# Mutations in a minibinder against a core-binding domain

A loop proline, set among helices bearing phenylalanine, alanine and acidic side chains, marks the site on this target, a core-binding (CB) domain-containing protein from Enterobacteriaceae.

Target sequence: MEQGDRPVVFTQERQPEVTICSFSELVSSLLAEKVQTLKSSSYKDLSSSLNTVSRFLPEDMDLMSRSEWLAVRDAMLASEVRPSTINKLLTKAKMCLDYGLMNGQLEGRNPIERMKLTKDVDSKRRAFTDEELGETSCPGRG

Starting minibinder, 69 residues: PEYHVFDINGRRMRFMVLEVRPEENRRRYRARASDGTIIYADIIRLKSGQLFVRVRDENGRARLARLIQ

Here is the predicted structure of the unmutated complex.
């Protein structure tokens, strides 16, 4: 008998189908279209940027959740990605979501809005990263 | 008992872990603060090596959160 096996409320929070629309599916679709219209260097930049974004997403990312995209931004900051690079990556991710919205693969409003970092946010909001990053008190992770 | 401190919407709150389920790349928590607030938290290891923190309230609503300790 295993009572901790599965709290019902716990597991119902997982999406019932992970295959509805993933970021990787959106990326593949966008890149397939753009390979025909972009210069080689622009295509490589887009592809590289989206692959980098993908490394900061959980597999079950809620693509239409602003709070989840803010958590992605926080993870990039914690990995010490420069704010200017983070802004570029978020711009490419926004393009990818716009594409999914245009093609009916996503519904709603693009959640990646007004989340670019500035010098002020970098210096003061990285105070999050000064003390509140887990680097000083996080159990085993910096 | 296991405790974690989360910053949720700019407020640091200490949560007692009521239940934990370890999975391949994440730990899933159900936890309660002293004021009775219940959260469901996932702490997920990303391919980048960084941690991704997901917090939802009892209604399944996502909350902006950071893990403090």
């Amino acid at each position: 008998m295993e009572q901790g096996d599965r709290p019902v409320v716990f597991t119902q929070e997982r999406q019932p189908e992970v295959t509805i629309c993933s970021f990787s599916e959106l990326v593949s679709s966008l890149l397939a279209e753009k390979v025909q219209t972009l210069k080689s260097s622009s295509y490589k930049d887009l592809s590289s940027s989206l692959n980098t974004v993908s490394r900061f997403l959980p597999e079950d990312m809620d693509l239409m959740s602003r709070s989840e995209w803010l958590a992605v931004r926080d993870a990039m900051l914690a990995s010490e990605v420069r704010p200017s690079t983070i802004n570029k990556l978020l711009t490419k991710a926004k393009m990818c979501l716009d594409y999914g919205l245009m093609n009916g693969q996503l519904e709603g409003r693009n959640p990646i809005e007004r989340m670019k970092l500035t010098k002020d946010v970098d210096s003061k909001r990285r105070a999050f990263t000064d003390e509140e990053l887990g680097e000083t008190s996080c159990p085993g992770r910096g | 008992p296991e405790y974690h401190v989360f910053d949720i919407n700019g407020r640091r709150m200490r949560f007692m872990v009521l239940e934990v389920r370890p999975e391949e790349n994440r730990r899933r928590y159900r936890a309660r603060a002293s004021d009775g607030t219940i959260i469901y938290a996932d702490i997920i290891r990303l391919k980048s090596g960084q941690l991704f923190v997901r917090v939802r309230d009892e209604n399944g609503r996502a909350r902006l959160a950071r893990l403090i300790q």

All structures and changes in binding described here are computed, not measured. Each trial mutates the reference, the best design so far, which is initially the starting minibinder.

## Trial 1: E19N/L51A

The predicted effect of E19N/L51A is strongly negative. Binder Glu19, on strand 2, has no stable contact, and Leu51, on strand 5, only grazes target Ala75. These contacts do not explain why the variant cannot be placed reliably.

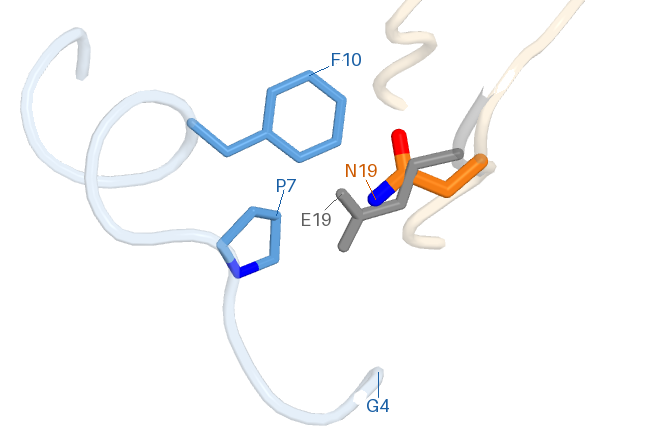
E19N overlaid on the reference pose, with the old side chain gray, the new one orange, and target Gly4, Pro7 and Phe10 blue. The close-ups each come from a single predicted structure, whose polar contacts are dashed; only those that persist from model to model count as bonds in the text.

## Trial 2: G49D/F52I

G49D/F52I, both on strand 5, has a large negative predicted effect. Binder Gly49 makes no steady contact, but Phe52 nestles among target Pro58, Met61, Glu68, Ala71 and Val72. The smaller, branched isoleucine may underfill this mostly nonpolar patch, though the variant's pose is uncertain.

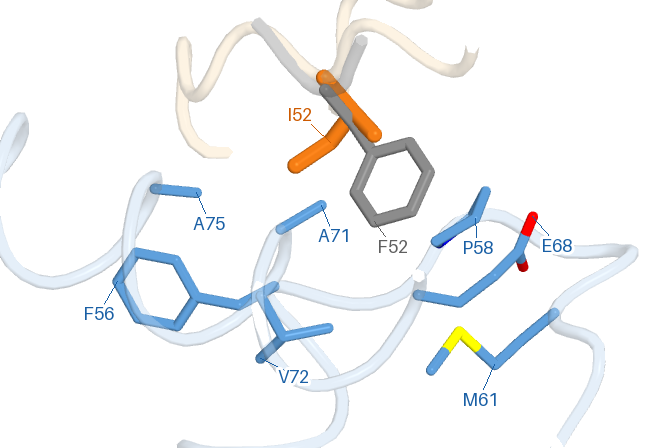
F52I on the reference pose, among target Pro58, Met61, Ala71 and Val72.

## Trial 3: L51Q/F52H

For L51Q/F52H, the predicted effect is sharply negative, and no dependable pose emerges. Both binder side chains become more polar. Histidine keeps a ring at position 52, but probably suits target Pro58 and Val72 less well than phenylalanine.

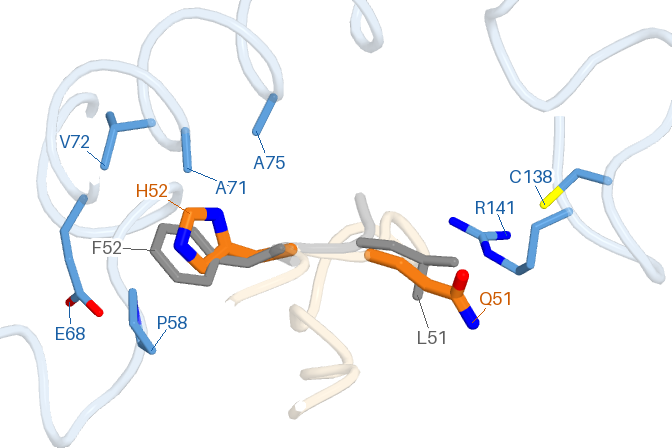
L51Q/F52H on the reference pose, near target Pro58, Val72 and Ala75.

## Trial 4: S48V/Q50P

S48V/Q50P gives a strongly negative predicted effect and an unresolved pose. Binder loop residue Ser48 originally hydrogen-bonds to the backbone of target Arg55, while Gln50 lies against target Ala75, Ala78 and Ser79. Proline, lacking an amide hydrogen, may distort strand 5.

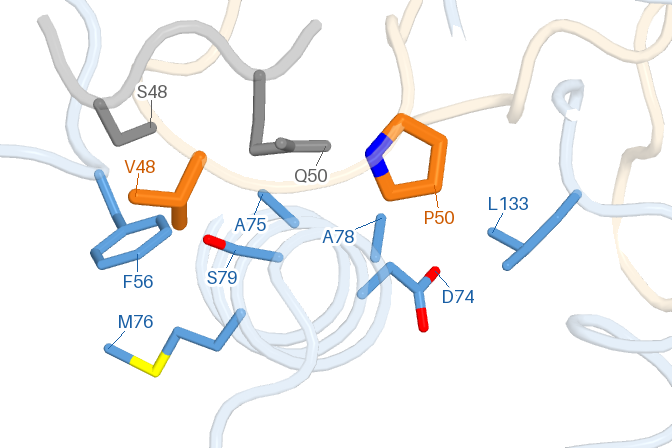
S48V/Q50P on the reference pose, beside target Phe56, Ala75 and Ser79.

## Trial 5: N9Q/Q50S

The predicted effect of N9Q/Q50S is positive, and this variant becomes the reference. Binder loop position 9 has no steady contact before or after. In a shifted pose, Ser50 still touches target Ala75 and adds hydrogen bonds to its backbone and to Ser79. A short hydroxyl side chain plausibly fits this helix better than glutamine, although neither mutation is tested alone.

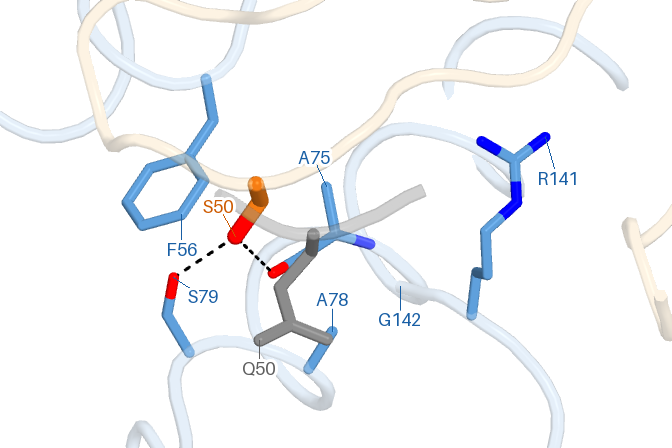
Q50S with target Ala75, Ala78 and Ser79.

## Trial 6: F52N/R66Y

With F52N/R66Y, the predicted effect is heavily negative, and the binder's placement is unreliable. Asparagine removes the ring from the nonpolar patch, and tyrosine, on strand 6, cannot reproduce the salt bridge from binder Arg66 to target Asp74. Either loss could matter.

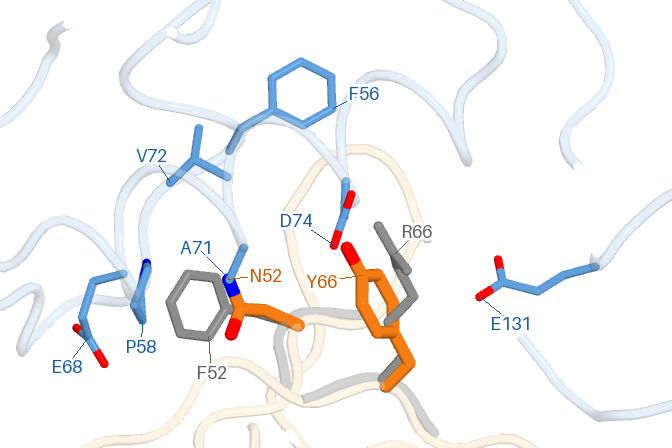
F52N/R66Y on the reference pose, with target Pro58, Val72 and Asp74.

## Trial 7: S48N/R54E

S48N/R54E is strongly negative in predicted effect, leaving the pose in doubt. Binder Arg54, on strand 5, forms salt bridges with target Asp60 and Glu68, which would likely repel glutamate. Asn48 may also disturb the loop's contact with target Arg55.

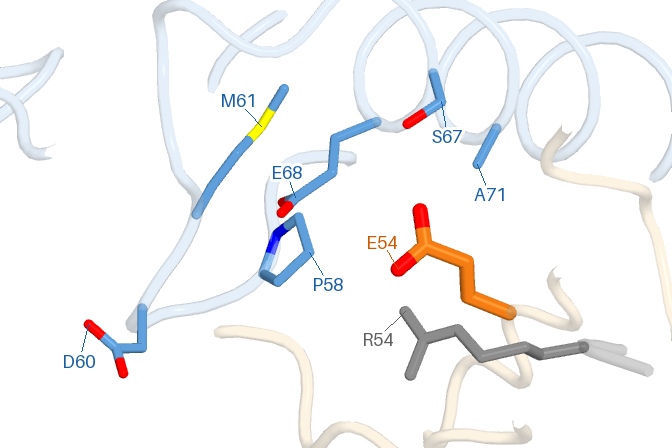
R54E with target Asp60, Met61 and Glu68.

## Trial 8: Q9N/F52L

A large negative predicted effect follows Q9N/F52L, with no trustworthy pose. Binder position 9, which lacks stable contacts, merely reverts. Suspicion therefore falls on Leu52, which is hydrophobic but offers target Pro58 no flat aromatic face.

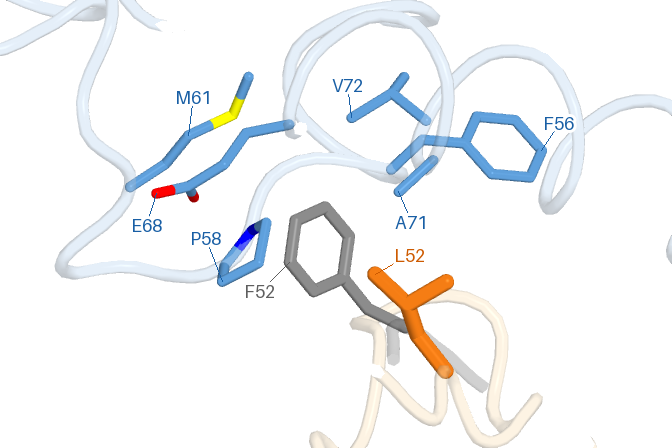
F52L among target Pro58, Met61, Ala71 and Val72.

## Trial 9: V20H/S48V

V20H/S48V has a positive predicted effect, and both mutations are carried forward. Binder position 20, on strand 2, stays out of steady contact. Val48 rests on target Arg55 and Phe56 without serine's hydrogen bonds, while binder Leu46 loses contact with target Leu57, and Lys47 with target Arg55. Nonpolar packing may outweigh these losses, which would implicate proline in trial 4.

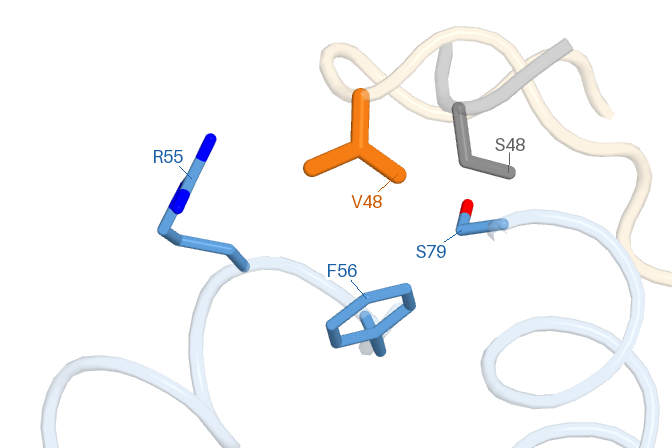
S48V beside target Arg55, Phe56 and Ser79.

## Trial 10: R54K/A65G

The predicted effect of R54K/A65G is strongly negative. In a shifted pose, binder Lys54 keeps the salt bridges to target Asp60 and Glu68 and adds a hydrogen bond to the Asp60 backbone. Gly65 gives up only a marginal contact with target Asp74. The contacts explain little, though glycine might loosen strand 6.

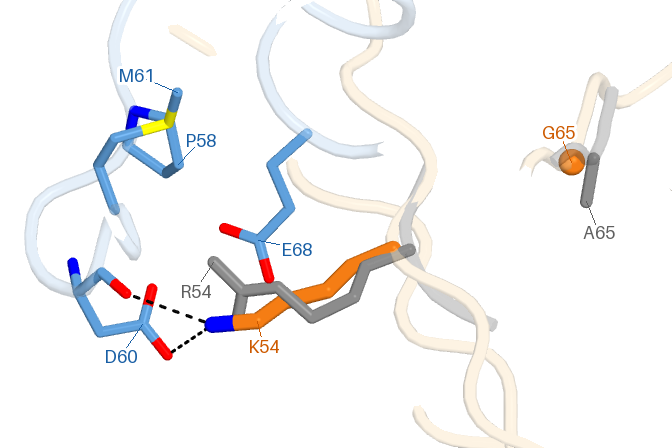
R54K/A65G with target Pro58, Asp60 and Glu68.

## Trial 11: T37R/V48S

For T37R/V48S, the predicted effect is large and negative. Binder position 37, on strand 4, has no stable contact either way. Ser48 regains its hydrogen bonds to target Arg55 and nearby packing returns, but the pose moves and binder Ser50 loses its bond to target Ser79. Together with trial 9, this suggests a preference for Val48.

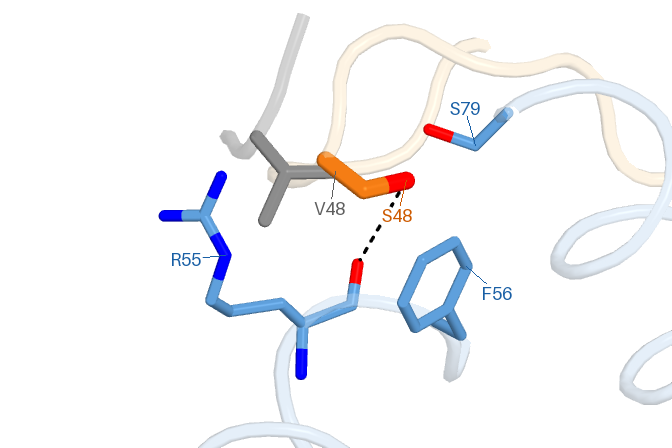
V48S beside target Arg55, Phe56 and Ser79.

## Trial 12: R12Q/F52R

R12Q/F52R produces a sharply negative predicted effect and no reliable placement. Binder Arg12, on strand 2, has no steady contact to lose. Arg52 would bring a charge to the patch around target Met61 and Val72, where burial is probably costly.

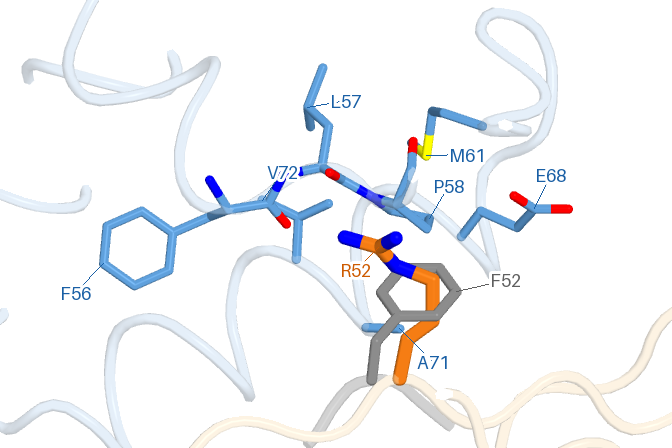
F52R on the reference pose, among target Pro58, Met61 and Val72.

## Trial 13: R12Q/I44V

With R12Q/I44V, the predicted effect is strongly negative. Binder position 12 still lacks stable contacts, and Val44, on strand 4, meets target Pro58 as isoleucine does, with one carbon fewer. The pose shifts, but these contacts leave the large drop unexplained.

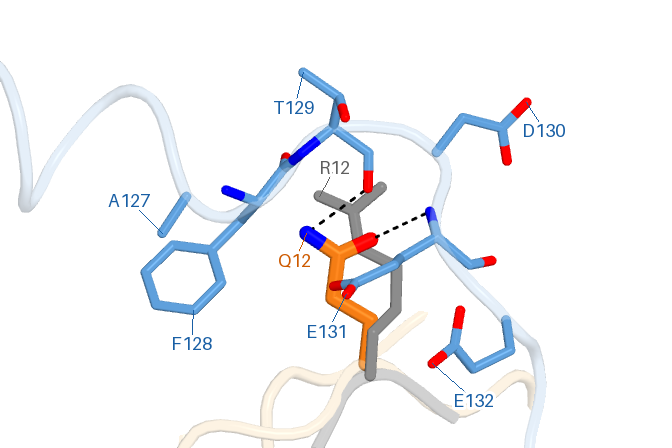
R12Q, with the reference binder laid onto the new pose, near target Phe128, Asp130 and Glu131.

## Trial 14: I39V/F52R

The predicted effect of I39V/F52R is heavily negative, and the pose is indeterminate. Binder Ile39, on strand 4, does not steadily engage the target, so replacing the Phe52 ring with a flexible, charged chain is the likelier cause.

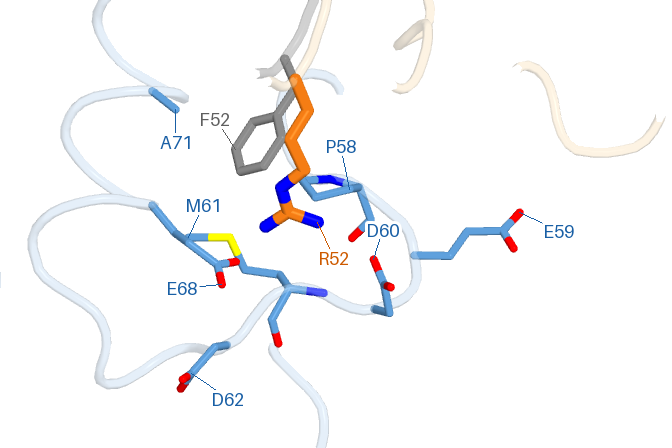
F52R on the reference pose, near target Pro58, Asp60 and Glu68.

## Trial 15: V48S/F52R

V48S/F52R has a large negative predicted effect, with no convincing pose. The binder gives up nonpolar side chains facing target Phe56 and Pro58. Both mutations appear in earlier unfavorable variants, and both may contribute.

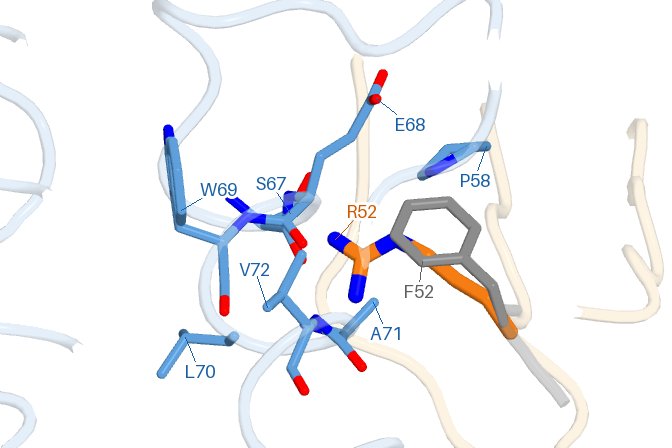
F52R on the reference pose, with target Pro58, Glu68 and Ala71.

## Trial 16: R28Y/G60L

R28Y/G60L is strongly negative in predicted effect, and the variant cannot be positioned with confidence. Neither binder Arg28, on strand 3, nor loop residue Gly60 holds a steady contact, so the interface offers no explanation. The loop may need glycine's backbone freedom.

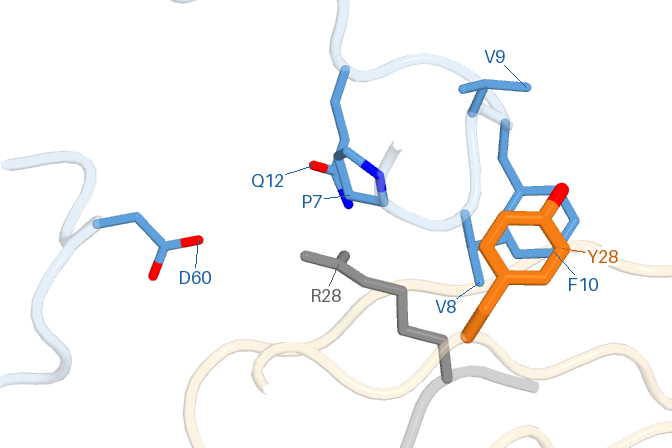
R28Y on the reference pose, near target Pro7, Val9 and Phe10.

## Trial 17: G60A/A62H

For G60A/A62H, the predicted effect is sharply negative and the pose uncertain. Of these binder loop residues, only Ala62 brushes the target, at Ser65 and Ser67. Histidine may crowd that spot, or losing Gly60 may strain the loop.

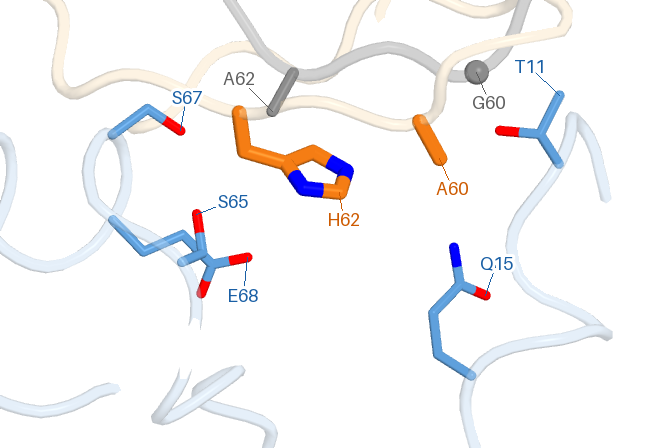
G60A/A62H on the reference pose, near target Ser65, Ser67 and Glu68.

## Trial 18: M16R/R21W

The predicted effect of M16R/R21W is positive, and both strand 2 mutations join the reference. Neither original residue has a stable contact, nor does Arg16. Binder Trp21, however, lies against target Arg6, Pro7 and Phe10 and hydrogen-bonds to the Asp5 backbone. Its broad ring plausibly extends the interface over this N-terminal segment.

As the pose shifts, binder Glu23 gains a salt bridge to target Arg6 and binder Gln9 reaches target Leu133, while binder Arg56 loses its salt bridge to target Glu68.

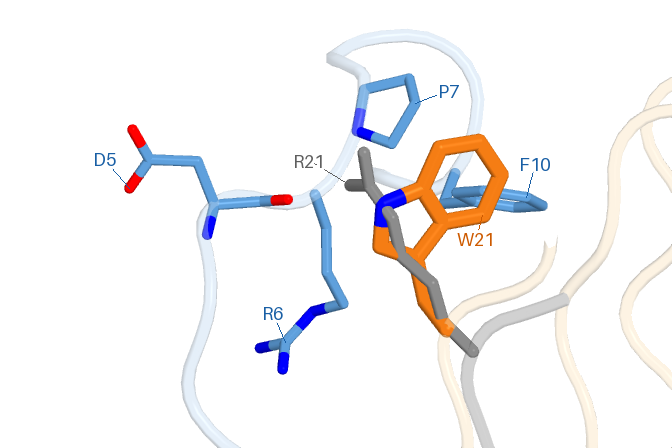
R21W, with the previous binder laid onto the new pose, beside target Asp5, Arg6, Pro7 and Phe10.

## Trial 19: A62N/R66W

A62N/R66W gives a strongly negative predicted effect. Binder Asn62 gains hydrogen bonds to target Ser65 and Glu68. Trp66 still touches target Asp74 but forfeits arginine's salt bridge there and its contacts with target Arg126. The altered pose restores binder Arg56's salt bridge but separates Trp21 from target Pro7. The losses apparently outweigh the gains.

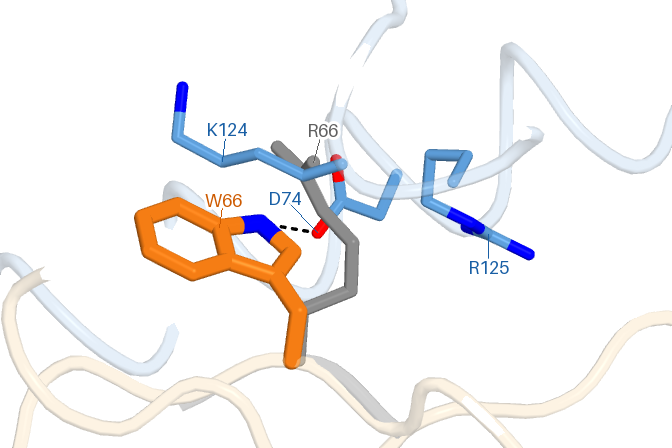
R66W, with the reference binder laid onto the new pose, near target Asp74, Lys124 and Arg125.

## The resulting design

The best design is that of trial 18, carrying N9Q/M16R/V20H/R21W/S48V/Q50S. Relative to the start, the combined predicted effect is strongly positive, and the interface is modelled with confidence.

Final sequence: PEYHVFDIQGRRMRFRVLEHWPEENRRRYRARASDGTIIYADIIRLKVGSLFVRVRDENGRARLARLIQ

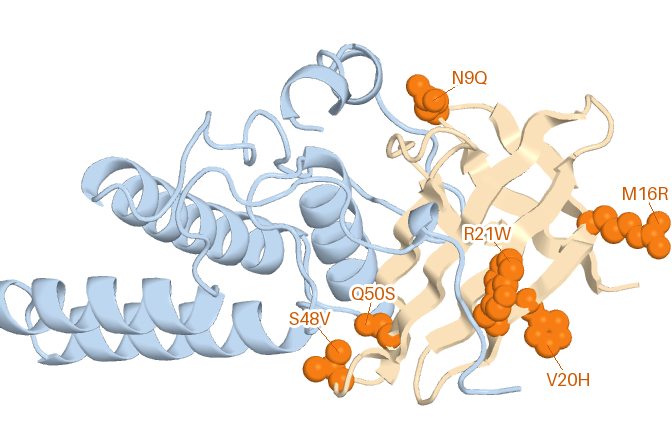
The final complex, with the target pale blue, the binder pale orange and the mutated side chains as orange spheres.

## What the target wants from a binder

Because every trial pairs mutations, preferences at single positions are inferences. The predictions favor phenylalanine at binder position 52, against target Pro58, Met61, Ala71 and Val72. Beside it, nonpolar binder Ile44, Leu46 and Val48 cover target Pro58 and Phe56, and the small, polar Ser50 bonds to target Ala75 and Ser79. A large aromatic at binder position 21 joins Tyr40 on target Pro7 and Phe10.

They also favor complementary charges: binder Arg26 and Arg54 at target Asp60, Arg54 also at target Glu68, Arg66 at target Asp74, and Glu23 at target Arg6.

The predictions argue against aliphatic, polar or charged replacements for binder Phe52, proline at position 50, and replacing Arg54, Arg66 or Gly60. Extra hydrogen bonds do not by themselves ensure better predicted binding.